The target is mitochondrial Cx9C motif-containing protein 4 from Schizosaccharomyces. The site combines helical surfaces with neighbouring loops, and the binder is a nanobody whose variable loops are called CDR1, CDR2 and CDR3.

Target sequence: MVDCQKEACNLQSCIQRNQYNQGNCEKFVNDLLLCCKRWYDKNSLTGNEAPHTCPELKPLLRQLSSRNLT

Starting nanobody: DVQLVESGGGSVQAGGSLRLSCAASGKTFGIIVMGWFRQAPGKEREGVAAGSSLLERTYYADSVKGRFTVSLDNAENTVYLQMNSLKPEDTALYYCAASRELSDNYLRPSAYAYWGQGTQVTVSS

Structure prediction before any mutation:
Amino acid sequence: MVDCQKEACNLQSCIQRNQYNQGNCEKFVNDLLLCCKRWYDKNSLTGNEAPHTCPELKPLLRQLSSRNLT
Amino acid sequence: DVQLVESGGGSVQAGGSLRLSCAASGKTFGIIVMGWFRQAPGKEREGVAAGSSLLERTYYADSVKGRFTVSLDNAENTVYLQMNSLKPEDTALYYCAASRELSDNYLRPSAYAYWGQGTQVTVSS
């Protein structure tokens, strides 16, 4: 089980239901971004690569701020 | 329903540089990630680099980190691979790939549904 896989799967399912066209999946995007933030908070000293569905840290923080998910 | 066309391959001396391009056409909506793979004779296709403007993330094989740079032009549905400090070991047929799916590993071929025909890169010593 890779970190944030559940959140990524939930987002993927929403995207597929909406035929790859939809901003209707914003809750699931938010859930994934918040999981990514927890991953970075926990793994800052490990050297492990972030999950591939997670942005780089700087863009992640920008997206969280713009979505008021601080 | 997506067509990928690579260009920019060629022959170069060790230490040289090449820039590969891959243009996506057709039904390109929903592409999340575009990536570069390579295959040398007698070897399995391996992930080289990939990028996503949507995810704001890039991915590199350890063997190319610091030498290769992937970049994307969203307006053009185009991905580039700048290859610097080329080595004979980089000789391979280079393929472009595209994915509409979230994946746990974008350096794995199984993450991608759409593939180009490849462009040859040859690095002589």

Every structure and every shift in binding here comes from computation, not experiment. Residues are numbered sequentially along each chain, not by an antibody scheme. Each mutant is built on and compared with the current lead, initially the starting nanobody.

## Mutant 1: V33A/E56G/N105Y

Q: What happens with a swap in each CDR, V33A/E56G/N105Y?

A: The complex is predicted to be strongly destabilized. In the lead, binder V33 has no steady contact and N105 only grazes target H52, but binder E56 forms a salt bridge with target R62, hydrogen-bonds to Q63 and rests against P59. Losing that glutamate is a plausible cause, though the swaps come together and no reliable pose emerges.

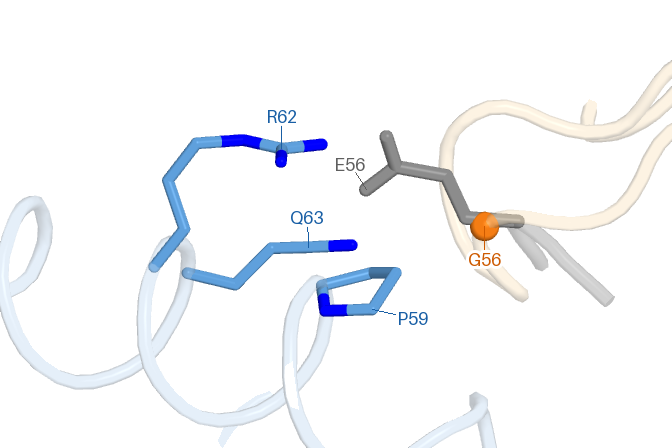
E56G beside target P59, R62 and Q63, with the old side chain gray, the new residue orange and target residues blue. Throughout, dashed lines are the polar contacts of just the one model drawn; the description keeps to bonds found in a majority of the models.

## Mutant 2: R57F

Q: How does an aromatic ring fare in CDR2, with R57F?

A: This mutant is predicted to bind more weakly. Binder R57 forms salt bridges with target E49 and E56 and hydrogen-bonds to the backbone of A50, P51 and C54. Phenylalanine's side chain can do neither, and the nanobody adopts a different pose, with the ring against target Q12.

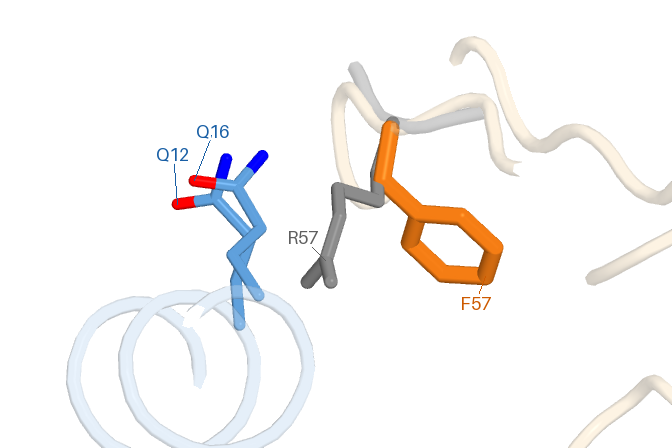
R57F near target Q12 and Q16, with the old binder laid onto the new pose.

## Mutant 3: E56D

Q: What does E56D, a shorter acid in CDR2, do?

A: The modelled interface deteriorates sharply, leaving no dependable pose. Aspartate keeps the charge but is one carbon shorter, so it may not reach target R62 and Q63 as glutamate does.

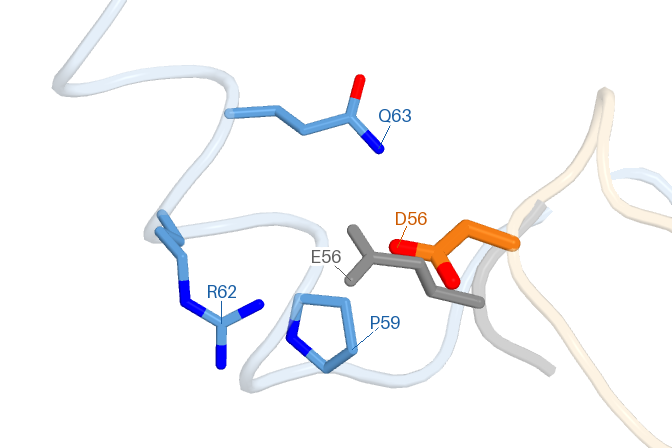
E56D with target P59, R62 and Q63.

## Mutant 4: F29V/G30A/Y59F

Q: What comes of F29V/G30A/Y59F, spanning CDR1 and CDR2?

A: Predicted binding is much weaker. In the lead, binder F29 lies against target Y20 and G30 brushes it, while binder Y59 sits against target H52 and hydrogen-bonds to its backbone. The swaps remove the ring at 29, restrict the backbone at 30 and delete the hydroxyl at 59. The mutant cannot be placed reliably, and any of these could contribute.

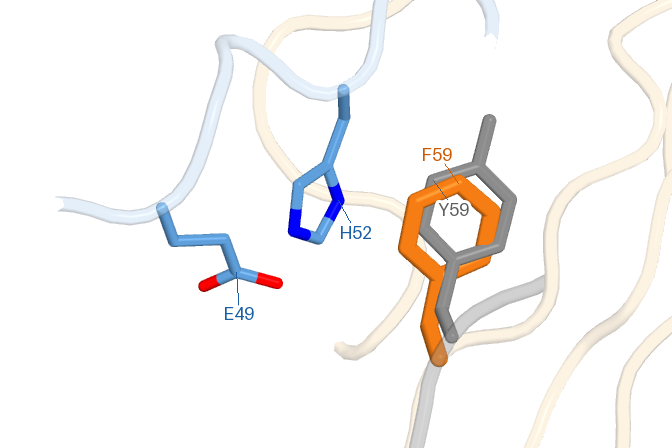
Y59F with target E49 and H52.

## Mutant 5: E56G

Q: How does E56G behave on its own?

A: It is predicted to destabilize the complex severely, with no convincing pose. Glycine offers nothing to pair with target R62 and may also loosen CDR2. This swap alone suffices for a loss like mutant 1's, though that says little about the other swaps there.

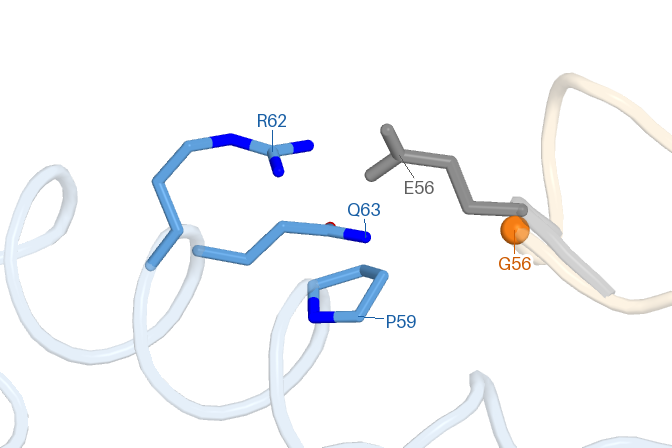
E56G laid onto the earlier design's pose, near target P59, R62 and Q63.

## Mutant 6: R57M

Q: What about a flexible, uncharged side chain in CDR2, with R57M?

A: The mutant is predicted to bind far more weakly, and its placement is uncertain. Methionine keeps much of arginine's length but cannot pair with target E49 and E56 or donate hydrogen bonds to the loop backbone. Together with R57F, this suggests that bulk cannot replace arginine's polar tip.

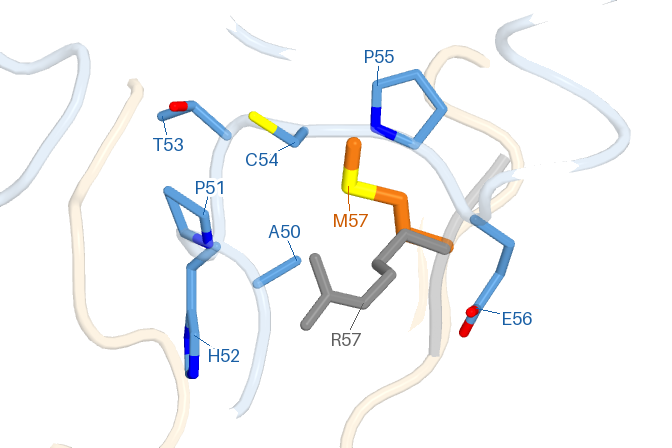
R57M laid onto the earlier design's pose, beside target residues A50 through E56.

## Mutant 7: R100S

Q: What follows from shrinking a CDR3 arginine, with R100S?

A: Predicted binding is essentially unchanged, so the lead stays. Binder R100 leans on target Y20, whereas serine only skims Y20 and Q12. That packing seems to matter little in this design.

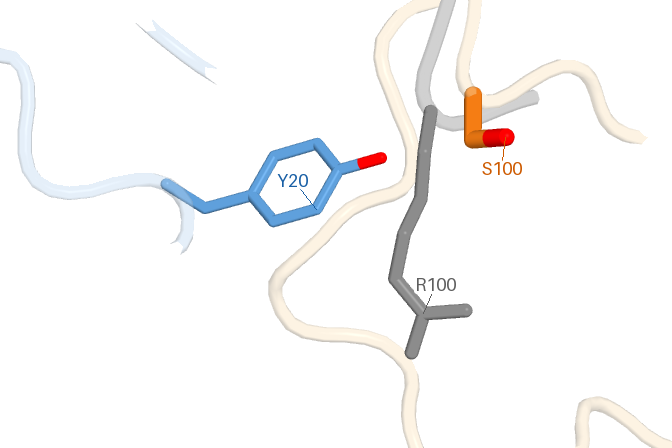
R100S with target Y20.

## Mutant 8: L102W/D104K/Y106F

Q: How does CDR3 respond to L102W/D104K/Y106F?

A: The modelled interface deteriorates badly, and no trustworthy pose remains. In the lead, binder L102 nestles among target A8, L11, Q12 and T53, binder D104 touches target V2, and binder Y106 meets target H52. Tryptophan may be too large for leucine's niche, but the charge reversal and lost hydroxyl cannot be ruled out.

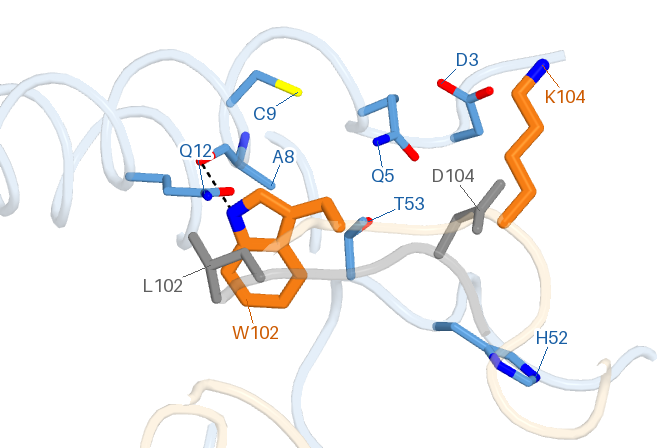
L102W and D104K among target residues including D3, A8, Q12, H52 and T53.

## Mutant 9: Y59N

Q: What does Y59N, a small amide in CDR2, bring?

A: It is predicted to destabilize the complex greatly, leaving the pose unresolved. Asparagine can form hydrogen bonds, but it probably lacks the reach to meet the backbone of target H52, and it has no ring to lay against that residue as tyrosine does.

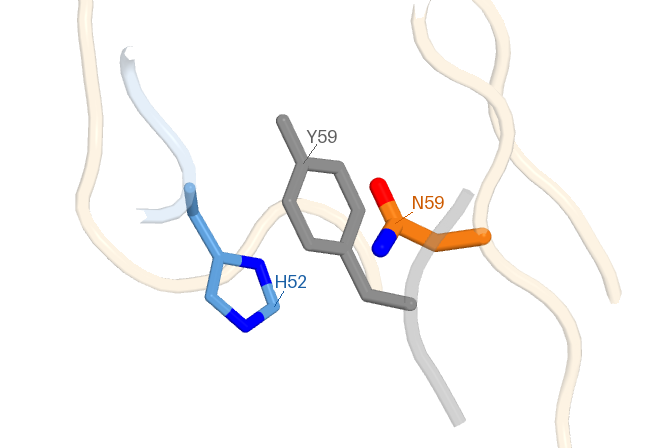
Y59N with target H52.

## Mutant 10: G30S

Q: What if G30S adds a small side chain to CDR1?

A: The mutant is predicted to bind more tightly and becomes the current lead. Binder G30 hardly reaches target Y20, while serine settles against it. A little extra surface beside the tyrosine plausibly explains the gain.

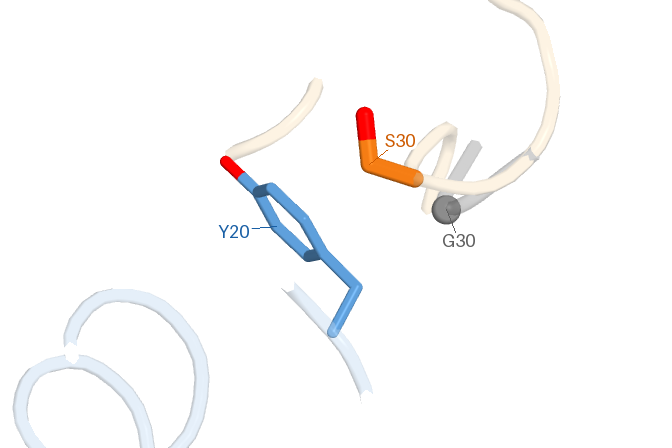
G30S with target Y20.

## Mutant 11: S103D

Q: How does an added acid in CDR3, S103D, fare?

A: Predicted binding falls steeply, with no credible pose. Binder S103 makes only glancing contact with target H52 and T53, so lost contacts do not explain this. A new charge close to the binder's own E101 and D104 might disturb the loop.

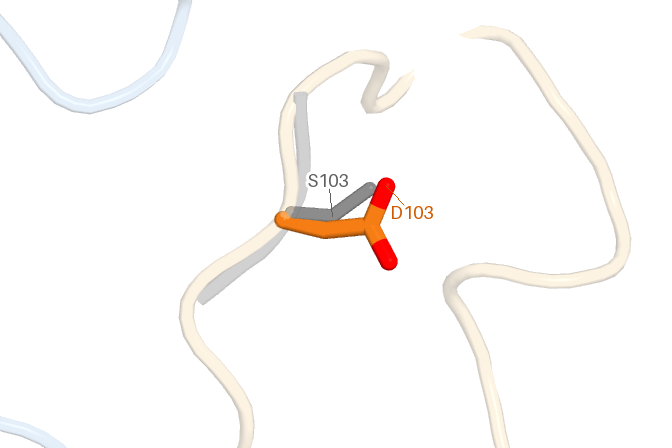
S103D, with no target residue close enough to be drawn.

## Mutant 12: R100N

Q: What does R100N do to CDR3?

A: The modelled interface improves, and the current lead is now G30S/R100N. In the G30S design, binder R100 only brushes target Q12 and Y20, and asparagine keeps just a faint touch on Q12. The contacts offer no clear reason for the gain.

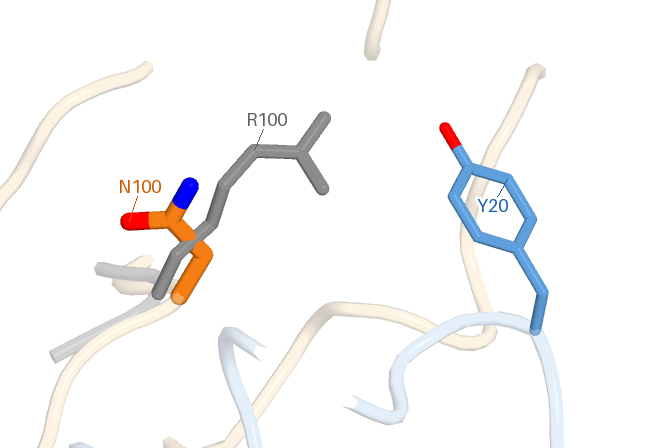
R100N with target Y20.

## Mutant 13: S103D

Q: How does S103D behave with R100N in place?

A: It is again predicted to bind more weakly, though the loss is less severe. Aspartate grazes target H52 and T53 just as serine does. The cost may lie in charge or loop shape, since these contacts do not account for it.

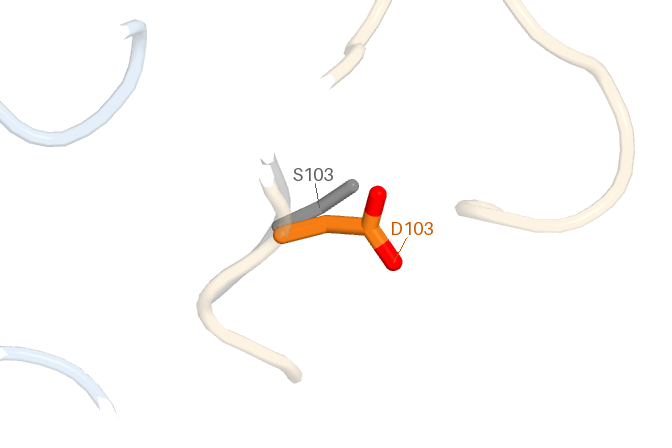
S103D, with no target residue near enough to show.

## Mutant 14: S52N

Q: What happens when S52N enlarges a CDR2 serine?

A: The swap is predicted to destabilize the complex markedly. Neither residue contacts the target steadily, but the neighbours change. Binder E56 loses its hydrogen bond to target Q63 and its backbone pairing with target E56, and binder R57 no longer rests on target A50. New packing of binder L55 on target T53 and binder E101 on target Q12 apparently does not compensate. The small serine may help hold CDR2 in shape.

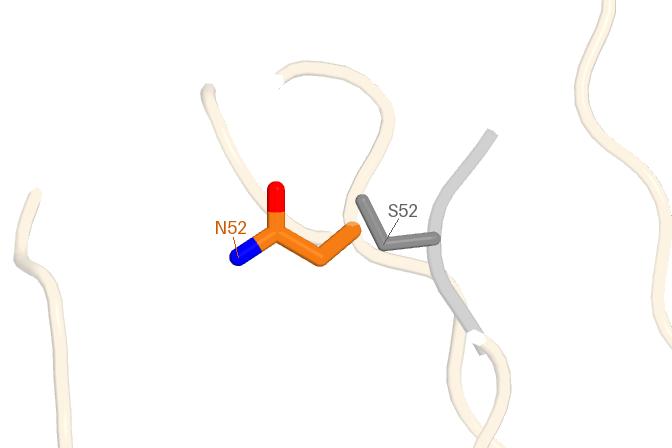
S52N, with no target residue within drawing range.

## Mutant 15: F29T/V33A/N100R

Q: What results from F29T/V33A/N100R, which alters CDR1 and restores the CDR3 arginine?

A: The combination is predicted to stabilize the complex and becomes the current lead, keeping G30S. In the previous lead, binder F29 only skims target Q19; T29 instead makes a backbone hydrogen bond to target Q22. Binder R100 lies against target Y20, where N100 merely grazed Q12, and binder position 33 still has no steady contact.

Elsewhere, binder I32 gains packing on target Q22, binder L55 meets target T53, and binder E101 gains a hydrogen bond to target Q12. The backbone hydrogen bonds of binder E56 and Y106 are lost, as is R57's packing on target A50. The interface seems to resettle, and no single swap can take the credit.

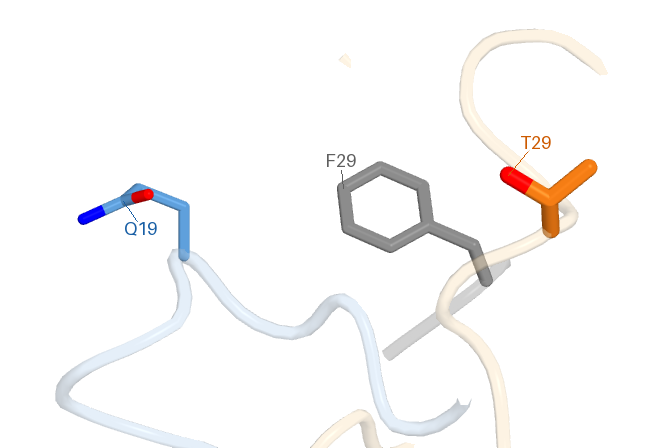
F29T with target Q19.

## Mutant 16: I31L/E101M/N105S

Q: What is the effect of I31L/E101M/N105S, across CDR1 and CDR3?

A: The modelled interface deteriorates greatly. Binder E101 hydrogen-bonds to target Q12, Q16 and Y20, whereas methionine scarcely touches Q12. Binder positions 31 and 105 lose their light contacts with target Q22 and H52, respectively, and binder T29 and I32 also let go of Q22. Losing the glutamate's network is a likely contributor, but its effect is not isolated.

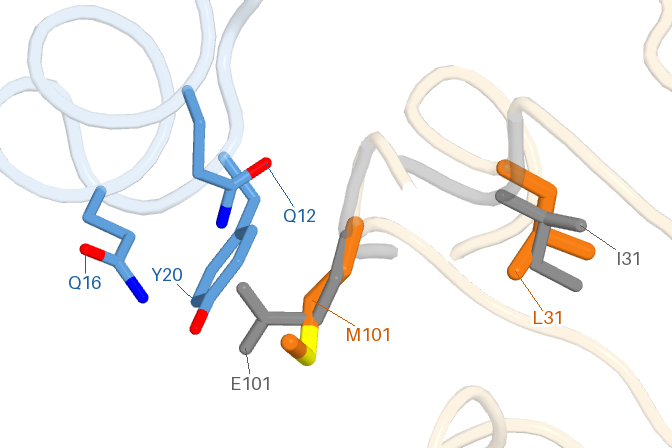
E101M and I31L with target Q12, Q16 and Y20.

## The final design

The best design is mutant 15, which differs from the start by F29T/G30S/V33A. It is predicted to bind far more tightly than the starting nanobody, although confidence in its modelled interface is only moderate.

Final sequence: DVQLVESGGGSVQAGGSLRLSCAASGKTTSIIAMGWFRQAPGKEREGVAAGSSLLERTYYADSVKGRFTVSLDNAENTVYLQMNSLKPEDTALYYCAASRELSDNYLRPSAYAYWGQGTQVTVSS

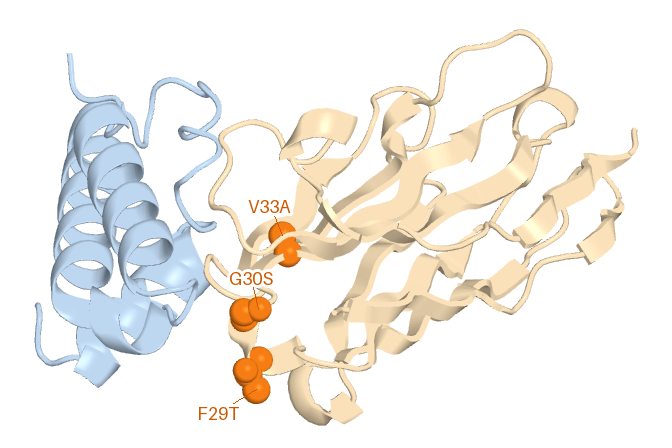
The whole final complex, with the target pale blue, the binder pale orange and side chains that differ from the start as orange spheres.

## What this target wants

The predictions favor long, polar side chains in CDR2: glutamate at binder position 56 to reach target R62, arginine at 57 to engage target E49, E56 and the loop backbone, and tyrosine at 59 to meet target H52. Single swaps support all three.

In CDR3, they favor leucine at binder position 102 against target A8, L11 and Q12, and glutamate at 101 to bond with target Q12, Q16 and Y20, though both lessons rest on combined swaps. Binder position 100 is more permissive. In CDR1, serine at 30 suits target Y20, while binder T29 and A33 are supported only together with the return of R100.

The models argue against shortening or neutralizing the charged CDR2 anchors, trading binder Y59 for a small amide, or placing aspartate at 103. They also disfavor asparagine at binder position 52, where a small serine appears to matter even without a steady contact to the target.